Biochemist: The target is bacterial glutaredoxin: MPPVVIYTTAWCPYCIRAKQLLQRKGVDFQEIACDGKPELRAELARKAGSTTVPQIWIGETHVGGCDDLHALERAGKLDALLSA

The starting antibody Fv is: VH: EVKLLESGGGLVQPGGSQKLSCAASGFTDNYFWMSWVRQAPGKGLEWIGEINEDGSTTNYTPSLKDKFIISRDNAKNTLYLQMSKVRSEDTALYYCARPDESGREYWGQGTTLTVSS VL: DIVMTQAAFSNPVTLGTSASISCRSSKSFSDSEALKLLYWYLQKPGQSPQLLIYQLSKRASGVPDRFSSSGSGTDFTLRISRVEAEDVGVYYCAQALDPPRTFGGGTKLEIK

Folding the sequences together gives this model.
């Protein structure tokens, strides 16, 4: 199973929703909390092209945010990405 | 000190348009979703919608999404609510809100929109 | 839309005693992450709303420890120990479980 990383903040309901979906898939994801850490937001700008949260990687694939993760699930593509 | 200040309310005729502003001052970043919430006279709180950090994503209460547009200008630290086709039930006190990193949530004092009948 | 139901009034309370305010959701908060999407707000007379509780049970900055919150499934309770005169106002529960976010109708806390 590829490593799964999610960048979050505590005040973000969409971060919680994204984590809900990953938990339902049985994923042991790494959470990177951006609260009080502007260097992590700058890192997101470089890696994702955006400072917004959540931001999700599955292996080397940048999934995007909560809506993007759920779109993969609706399309039936999320399980395959998690299994790669 | 951090502060939110709504403005742009006033008297509007039914069917009209109005743009509300929320000026954010004292914040050092734009890394938080912001929201609009309203309260009709004598009534409870009603969530209108929200916008993410860079303005790329908005969400609305479904009954309002054809009438209201939320935007933000991070260069000006200002949140907007563009309202169209207003009706008497849109008469309310309009608040903006955002959290910070310390477990605090800031609300403005609100600006009143009154839609004449 | 998820409906959050609260009684419009609490029983009036004597200063220094405990009060409880109930909130019921039309949709179950079915797991530990879902429970983090329940909030409580207070609106004191003539004031803007203020966040009291986020993530079900975490107190917002500056909120005294006499406020606590618990619940699961569809049933949630805000408890106020040692009620003070400054606690008068309308208490709202709120959910971010499914869009749109919604507030309960509010429960007015009254002092005897």
């Amino acid at each position: 199973m590829p490593p799964v990383v999610i960048y979050t903040t505590a005040w973000c309901p969409y971060c919680i929703r994204a984590k809900q979906l990953l938990q339902r898939k049985g994923v042991d994801f790494q959470e990177i909390a951006c609260d009080g850490k502007p260097e992590l937001r700058a890192e997101l700008a470089r890696k994702a092209g955006s400072t917004t949260v959540p931001q999700i990687w599955i292996g080397e694939t940048h999934v995007g945010g909560c809506d993007d993760l759920h779109a993969l699930e609706r399309a039936g593509k999320l399980d395959a990405l998690l299994s790669a | 000190e951090v502060k939110l200040l709504e403005s742009g309310g006033g008297l509007v005729q039914p069917g009209g348009s109005q743009k509300l502003s929320c000026a954010a001052s004292g914040f050092t970043d734009n890394y938080f979703w912001m929201s609009w919430v309203r309260q009709a006279p004598g009534k409870g709180l009603e969530w209108i919608g929200e916008i993410n950090e860079d303005g790329s994503t908005t969400n609305y209460t479904p009954s309002l999404k054809d009438k209201f547009i939320i935007s933000r200008d991070n260069a000006k630290n200002t949140l907007y609510l563009q309202m169209s086709k207003v009706r008497s039930e849109d008469t309310a006190l309009y608040y903006c809100a955002r959290p910070d990193e310390s477990g605090r949530e800031y609300w403005g004092q609100g600006t009143t929109l009154t839609v004449s009948s | 839309d998820i409906v959050m139901t609260q009684a419009a009034f609490s029983n009036p309370v004597t200063l220094g005693t405990s009060a409880s305010i109930s909130c019921r959701s039309s949709k179950s908060f079915s797991d530990s992450e879902a429970l983090k999407l329940l909030y409580w707000y207070l609106q004191k007379p003539g004031q803007s709303p203020q966040l009291l509780i986020y993530q079900l049970s975490k107190r917002a900055s500056g909120v005294p420890d006499r406020f606590s919150s618990s619940g699961s499934g569809t049933d949630f309770t805000l408890r106020i120990s040692r009620v003070e005169a400054e606690d008068v106002g309308v208490y709202y529960c709120a959910q971010a479980l499914d869009p749109p976010r919604t507030f309960g109708g509010g429960t007015k806390l009254e002092i005897k």

Structural biologist: All structures and binding effects here are computed predictions, and none has been checked by experiment.

Biochemist: Numbering sequentially along each chain, how does heavy E101->D alter the interaction?

Structural biologist: The predicted interaction is essentially unaltered, so the start remains our working design. Either acid in CDR-H3 touches target D35 and hydrogen-bonds to the backbone of target G36. Aspartate brings its negative charge close to target D35, while light E33 gains a salt bridge to target K19, and these effects may cancel.

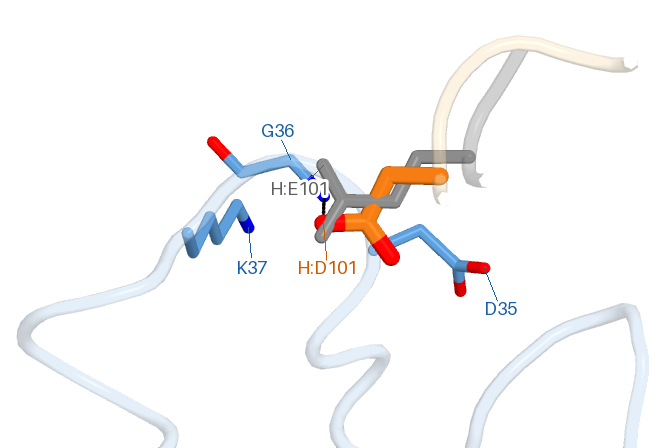
Heavy E101->D beside target D35, G36 and K37, with the old side chain gray, the new one orange and target residues blue. Only one of the repeated predictions is pictured each time, with dashes for its possible hydrogen bonds; the text counts only contacts that most of the models share.

Biochemist: Is heavy Y31->K with light L37->K an improvement?

Structural biologist: No, it's a large predicted step backward. Heavy Y31 in CDR-H1 lies against target P38, R41 and T51, and light L37 in CDR-L1 covers target P13 and I16. The variant has no reliable placement. Lysine plausibly suits neither an arginine neighbor nor a nonpolar patch, but the swaps aren't tested separately.

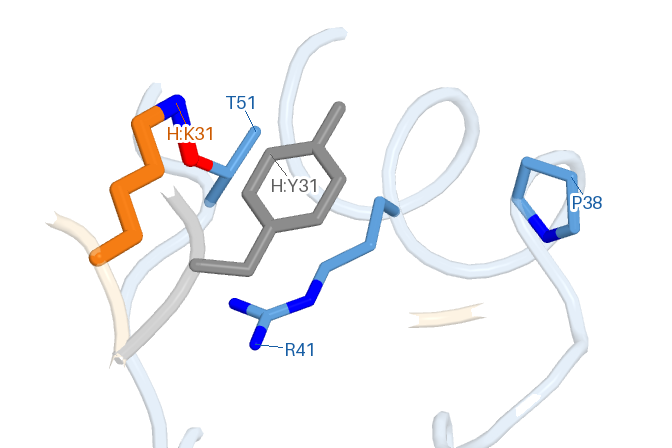
Heavy Y31->K with target P38, R41 and T51.

Biochemist: What happens with heavy E53->Y and light D31->Q?

Structural biologist: Binding probably deteriorates sharply. Heavy E53 in CDR-H2 forms a salt bridge with target R41, touches target T52 and hydrogen-bonds to the backbone of target V53. Light D31 in CDR-L1 hydrogen-bonds to target Q20. With both acids replaced, no convincing complex emerges, and either loss could matter.

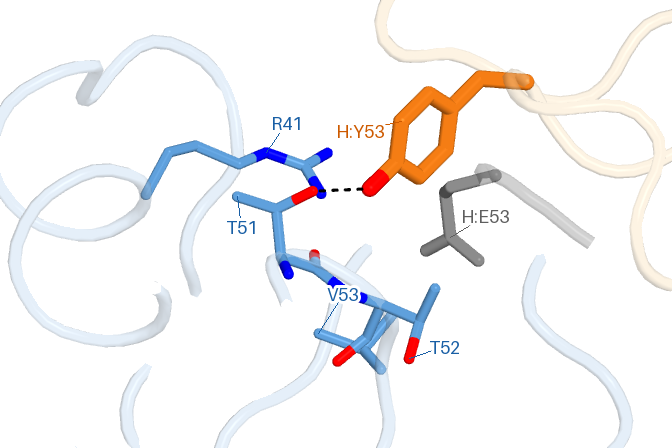
Heavy E53->Y with target R41, T51, T52 and V53.

Biochemist: What's the expected outcome of heavy W33->V?

Structural biologist: Binding is likely impaired. This CDR-H1 tryptophan rests against target Y14, and with valine the binding geometry becomes uncertain. A small branched side chain presumably can't replace the broad aromatic surface.

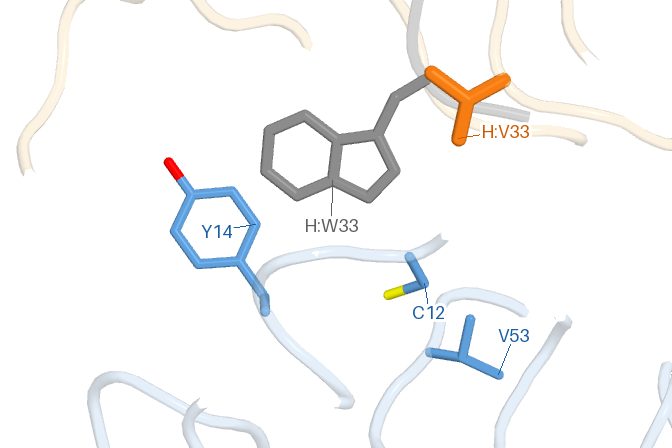
Heavy W33->V with target C12, Y14 and V53.

Biochemist: Where does heavy E53->L stand against the working design?

Structural biologist: Far behind in predicted binding, with no dependable docking arrangement. Leucine, like tyrosine earlier, lacks the carboxylate that pairs with target R41 and accepts the hydrogen bond from target V53. That suggests bulk alone is insufficient here.

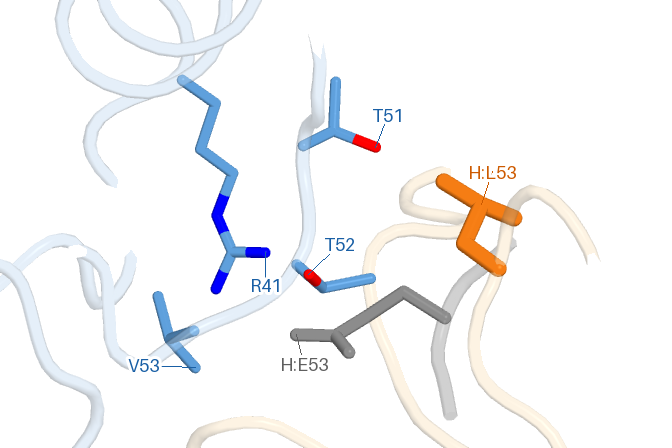
Heavy E53->L with target R41, T51, T52 and V53.

Biochemist: Does light Q55->V leave affinity intact?

Structural biologist: Yes, predicted affinity is about the same, and the swap isn't kept. This CDR-L2 position trades a hydrogen bond to the backbone of target A10 for packing against target W11, which light K58 now touches too. The packing may offset the lost bond.

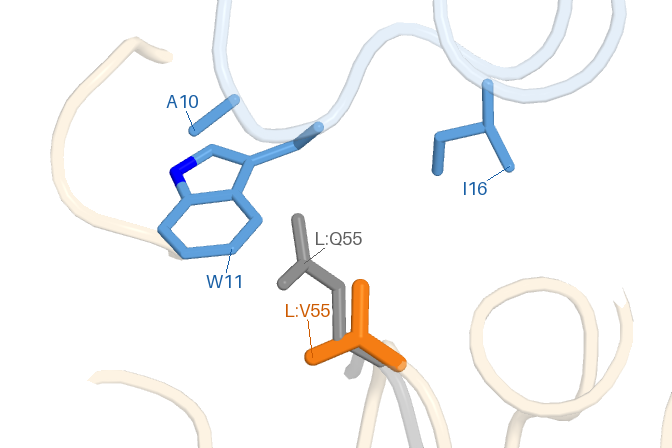
Light Q55->V with target A10, W11 and I16.

Biochemist: How does light Y54->N alter the interaction?

Structural biologist: The modeled interaction is enhanced, and this becomes the working design. This framework position contacts target W11 as either tyrosine or the smaller asparagine, so the contacts don't explain the gain.

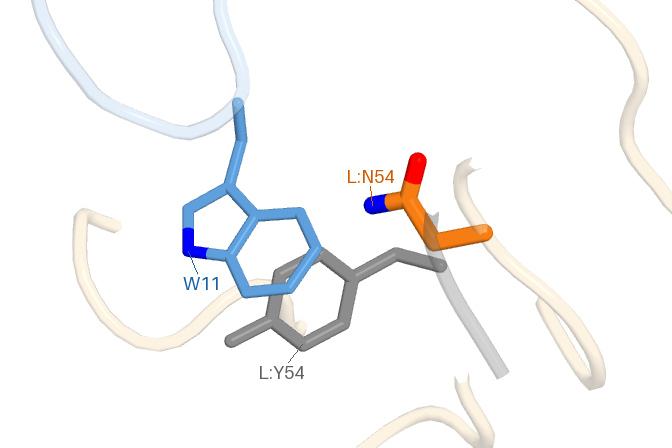
Light Y54->N with target W11.

Biochemist: Is heavy N59->F with heavy G103->P an improvement?

Structural biologist: No, the prediction is a big step backward. Heavy N59 in CDR-H2 hydrogen-bonds to target Y14, and heavy G103 in CDR-H3 grazes target W11. The variant can't be placed reliably. Phenylalanine cannot make that bond and proline may distort the loop, but this round doesn't distinguish them.

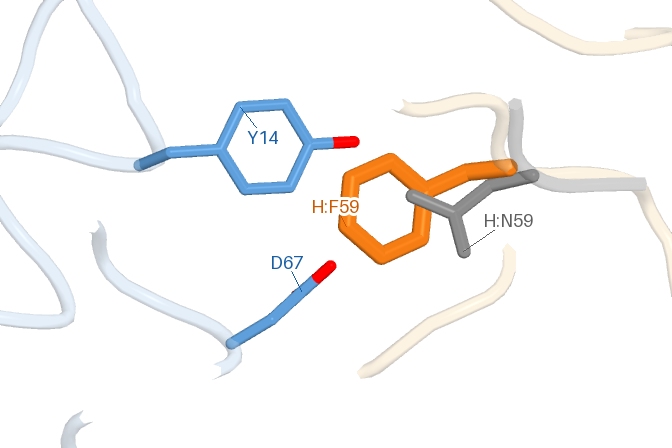
Heavy N59->F with target Y14 and D67.

Biochemist: What happens when the binder carries light P99->V?

Structural biologist: Binding probably deteriorates. The CDR-L3 proline sits against target R17, whereas valine contacts target Y14, and light L97 loses its backbone hydrogen bond to target R17. Proline's rigid ring may help position the loop.

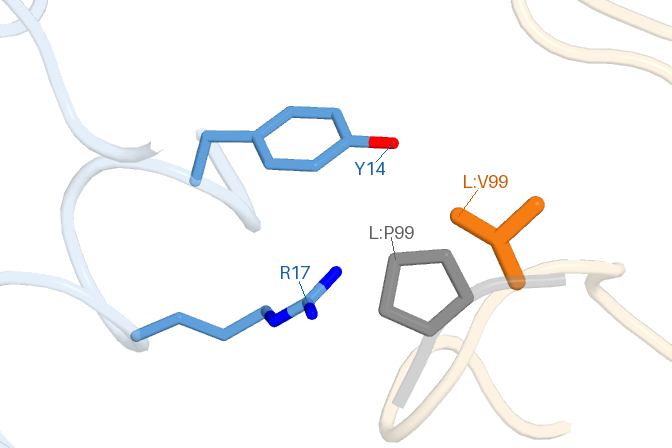
Light P99->V with target Y14 and R17.

Biochemist: What's expected from heavy Y31->V with light L37->F?

Structural biologist: Binding is likely much impaired. In the working design, heavy Y31 meets target R41 through packing and a backbone hydrogen bond, while light L37 fits against target P13 and I16. The variant gives no trustworthy complex. Phenylalanine might crowd that patch, though valine could also be responsible.

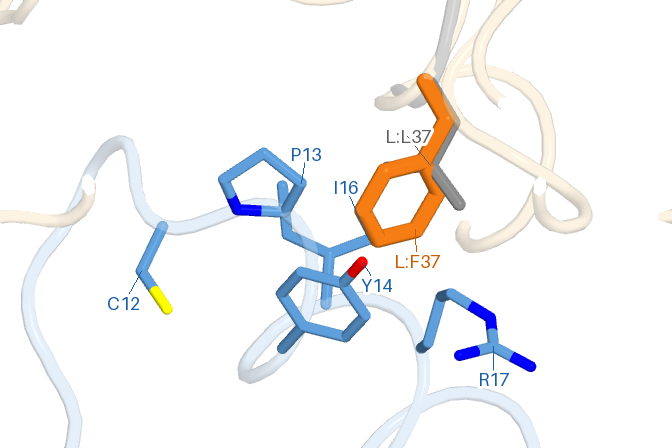
Light L37->F, laid onto the earlier design's pose, with target P13, Y14, I16 and R17.

Biochemist: Where does light A96->S with light P99->L stand?

Structural biologist: Behind the working design, as modeled. In CDR-L3, alanine only brushes target P13 and R17, while serine packs against the former and hydrogen-bonds through its backbone to the latter. Leucine retains proline's contact with target R17. These contacts don't explain the decline, although both rounds that remove this proline fare worse.

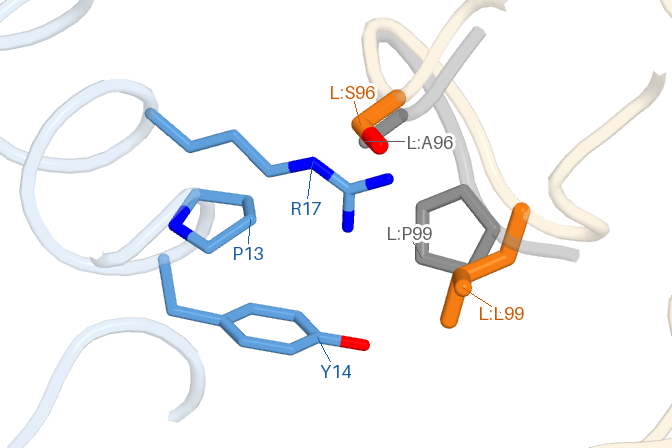
Light A96->S and light P99->L with target P13, Y14 and R17.

Biochemist: Does light L97->F leave affinity intact?

Structural biologist: No, predicted affinity drops steeply. This CDR-L3 residue keeps its backbone hydrogen bond to target R17 and adds packing against target Q20, but light Q55 loses its bond to target A10. The bulkier ring may shift the fit, though the size of the drop is unexplained.

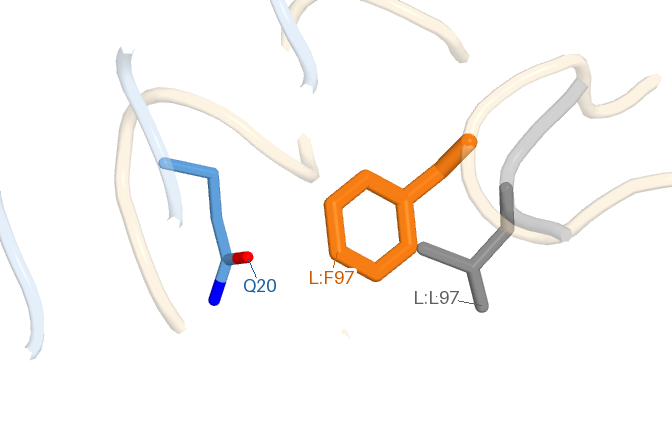
Light L97->F with target Q20.

Biochemist: How does light Y39->D alter the interaction?

Structural biologist: The computed interaction is diminished. The CDR-L1 tyrosine skims target P13, while aspartate makes no lasting contact. Light S32 gains a hydrogen bond to target Q23, but light Q55 loses its bond to target A10. The ring may support neighboring binder residues.

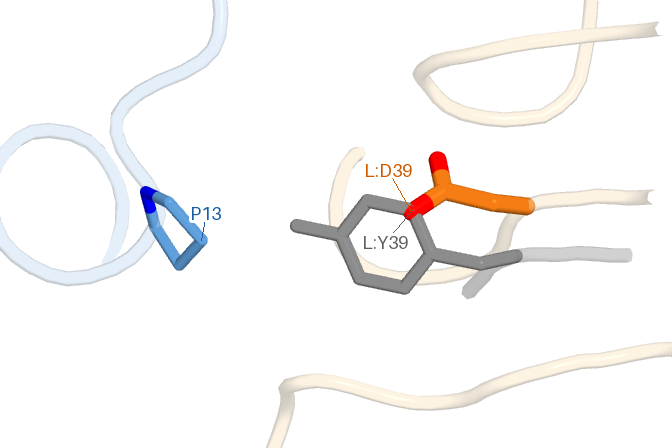
Light Y39->D with target P13.

Biochemist: Is heavy D54->E with heavy T57->N an improvement?

Structural biologist: Yes, a predicted improvement, and both CDR-H2 swaps join the working design. Aspartate touches only target T52, while glutamate contacts target S50, T51 and T52, hydrogen-bonding to the first two, including the backbone of target T51. Asparagine turns threonine's marginal contact with target D67 into a hydrogen bond. Extra reach toward polar partners plausibly helps, but neither swap can be credited alone.

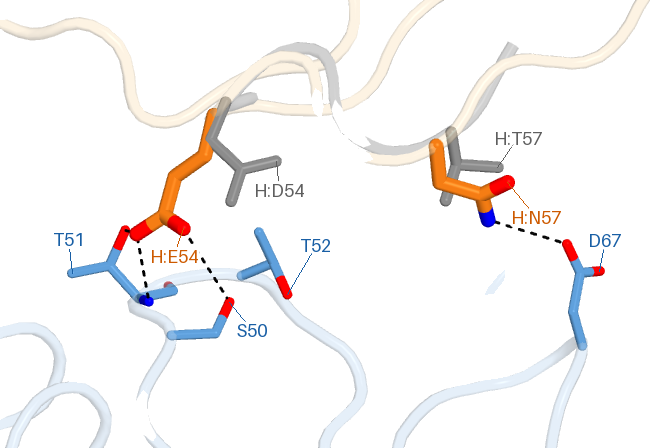
Heavy D54->E and heavy T57->N with target S50, T51, T52 and D67.

Biochemist: What happens with light E33->Y?

Structural biologist: Binding probably improves, and the swap is carried forward. The CDR-L1 glutamate touches target Q20 and Q23, hydrogen-bonding to the latter. Tyrosine gives up that bond but lies along target I16, K19, Q20 and Q23. Covering more of this helix face seems to outweigh the loss.

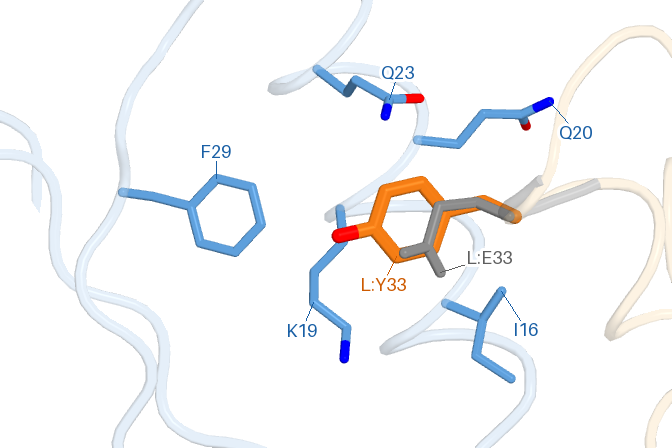
Light E33->Y with target I16, K19, Q20, Q23 and F29.

Biochemist: What's the expected outcome of heavy Y31->I?

Structural biologist: Binding is likely comparable, so tyrosine stays. Isoleucine preserves both the packing against target R41 and the backbone hydrogen bond to it, suggesting an aromatic ring isn't required.

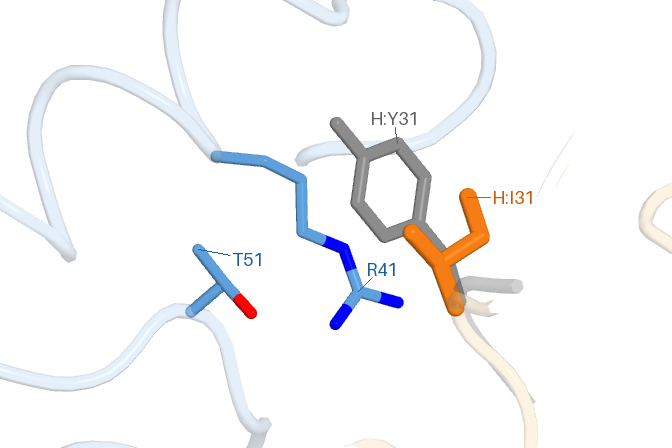
Heavy Y31->I with target R41 and T51.

Biochemist: Where does heavy E105->Y stand?

Structural biologist: Behind the working design in predicted binding. Neither residue at this CDR-H3 position consistently touches the target, and light A96 actually gains packing against target P13. The contacts don't account for the loss, which may be indirect.

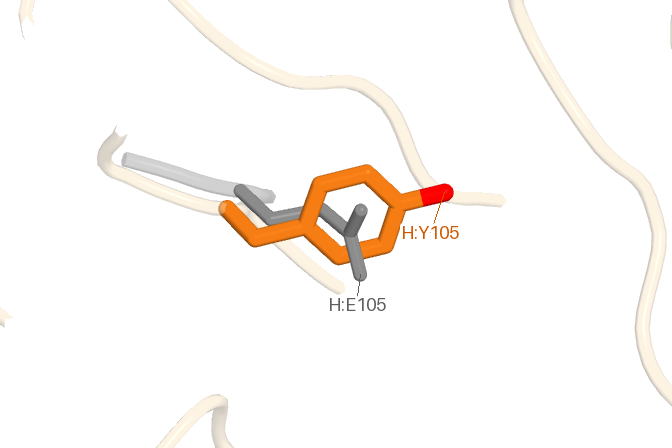
Heavy E105->Y, with no target residue close enough to draw.

Biochemist: Does heavy E101->D leave affinity intact in the current working design?

Structural biologist: Yes, expected affinity is intact, and glutamate stays. Both residues hydrogen-bond through their backbone to target W11. The shorter aspartate loses the bond to the backbone of target G36, apparently at little cost.

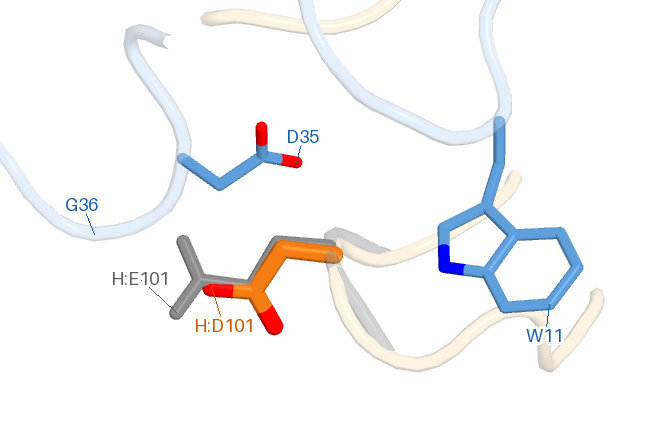
Heavy E101->D with target W11, D35 and G36.

Biochemist: Which design is best overall?

Structural biologist: The one carrying light Y54->N, heavy D54->E, heavy T57->N and light E33->Y. It is predicted to bind far better than the start, with a confidently modeled interface: VH: EVKLLESGGGLVQPGGSQKLSCAASGFTDNYFWMSWVRQAPGKGLEWIGEINEEGSNTNYTPSLKDKFIISRDNAKNTLYLQMSKVRSEDTALYYCARPDESGREYWGQGTTLTVSS VL: DIVMTQAAFSNPVTLGTSASISCRSSKSFSDSYALKLLYWYLQKPGQSPQLLINQLSKRASGVPDRFSSSGSGTDFTLRISRVEAEDVGVYYCAQALDPPRTFGGGTKLEIK

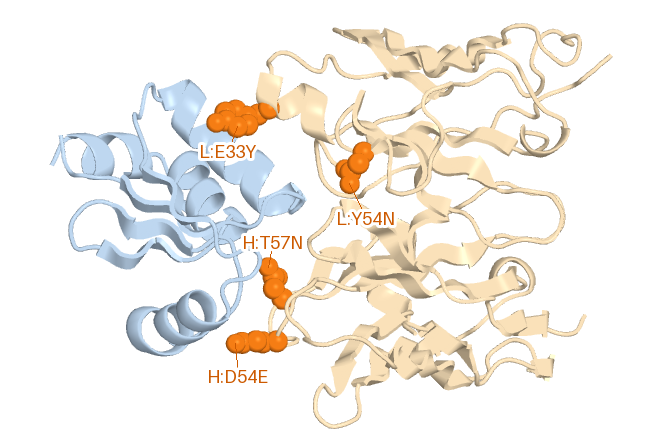
The final complex, with the target pale blue, the binder pale orange and side chains that differ from the start as orange spheres.

Biochemist: What does this target want from a binder?

Structural biologist: The predictions favor a polar CDR-H2, with an acid at heavy 53 for target R41, and the pairing of heavy E54 and N57 to reach the target's S50 to T52 loop and D67. Around target Y14, they favor a large aromatic at heavy 33, accompanied by hydrogen bonds from heavy E50 and N59.

On the light chain, they favor tyrosine at 33 along the target helix, asparagine at 54 beside target W11, and leucine at 97 and proline at 99 by target R17. The best design also keeps light L37 on target P13 and I16, and light D31 bonding to target Q20 and R24, though neither is varied alone.

Heavy 31 tolerates isoleucine, heavy 101 aspartate and light 55 valine. The predictions argue against removing the charge at heavy 53, shrinking heavy W33, enlarging light L97 or replacing light P99. They also favor keeping light Y39 and heavy E105, so little direct contact doesn't make a position free to change.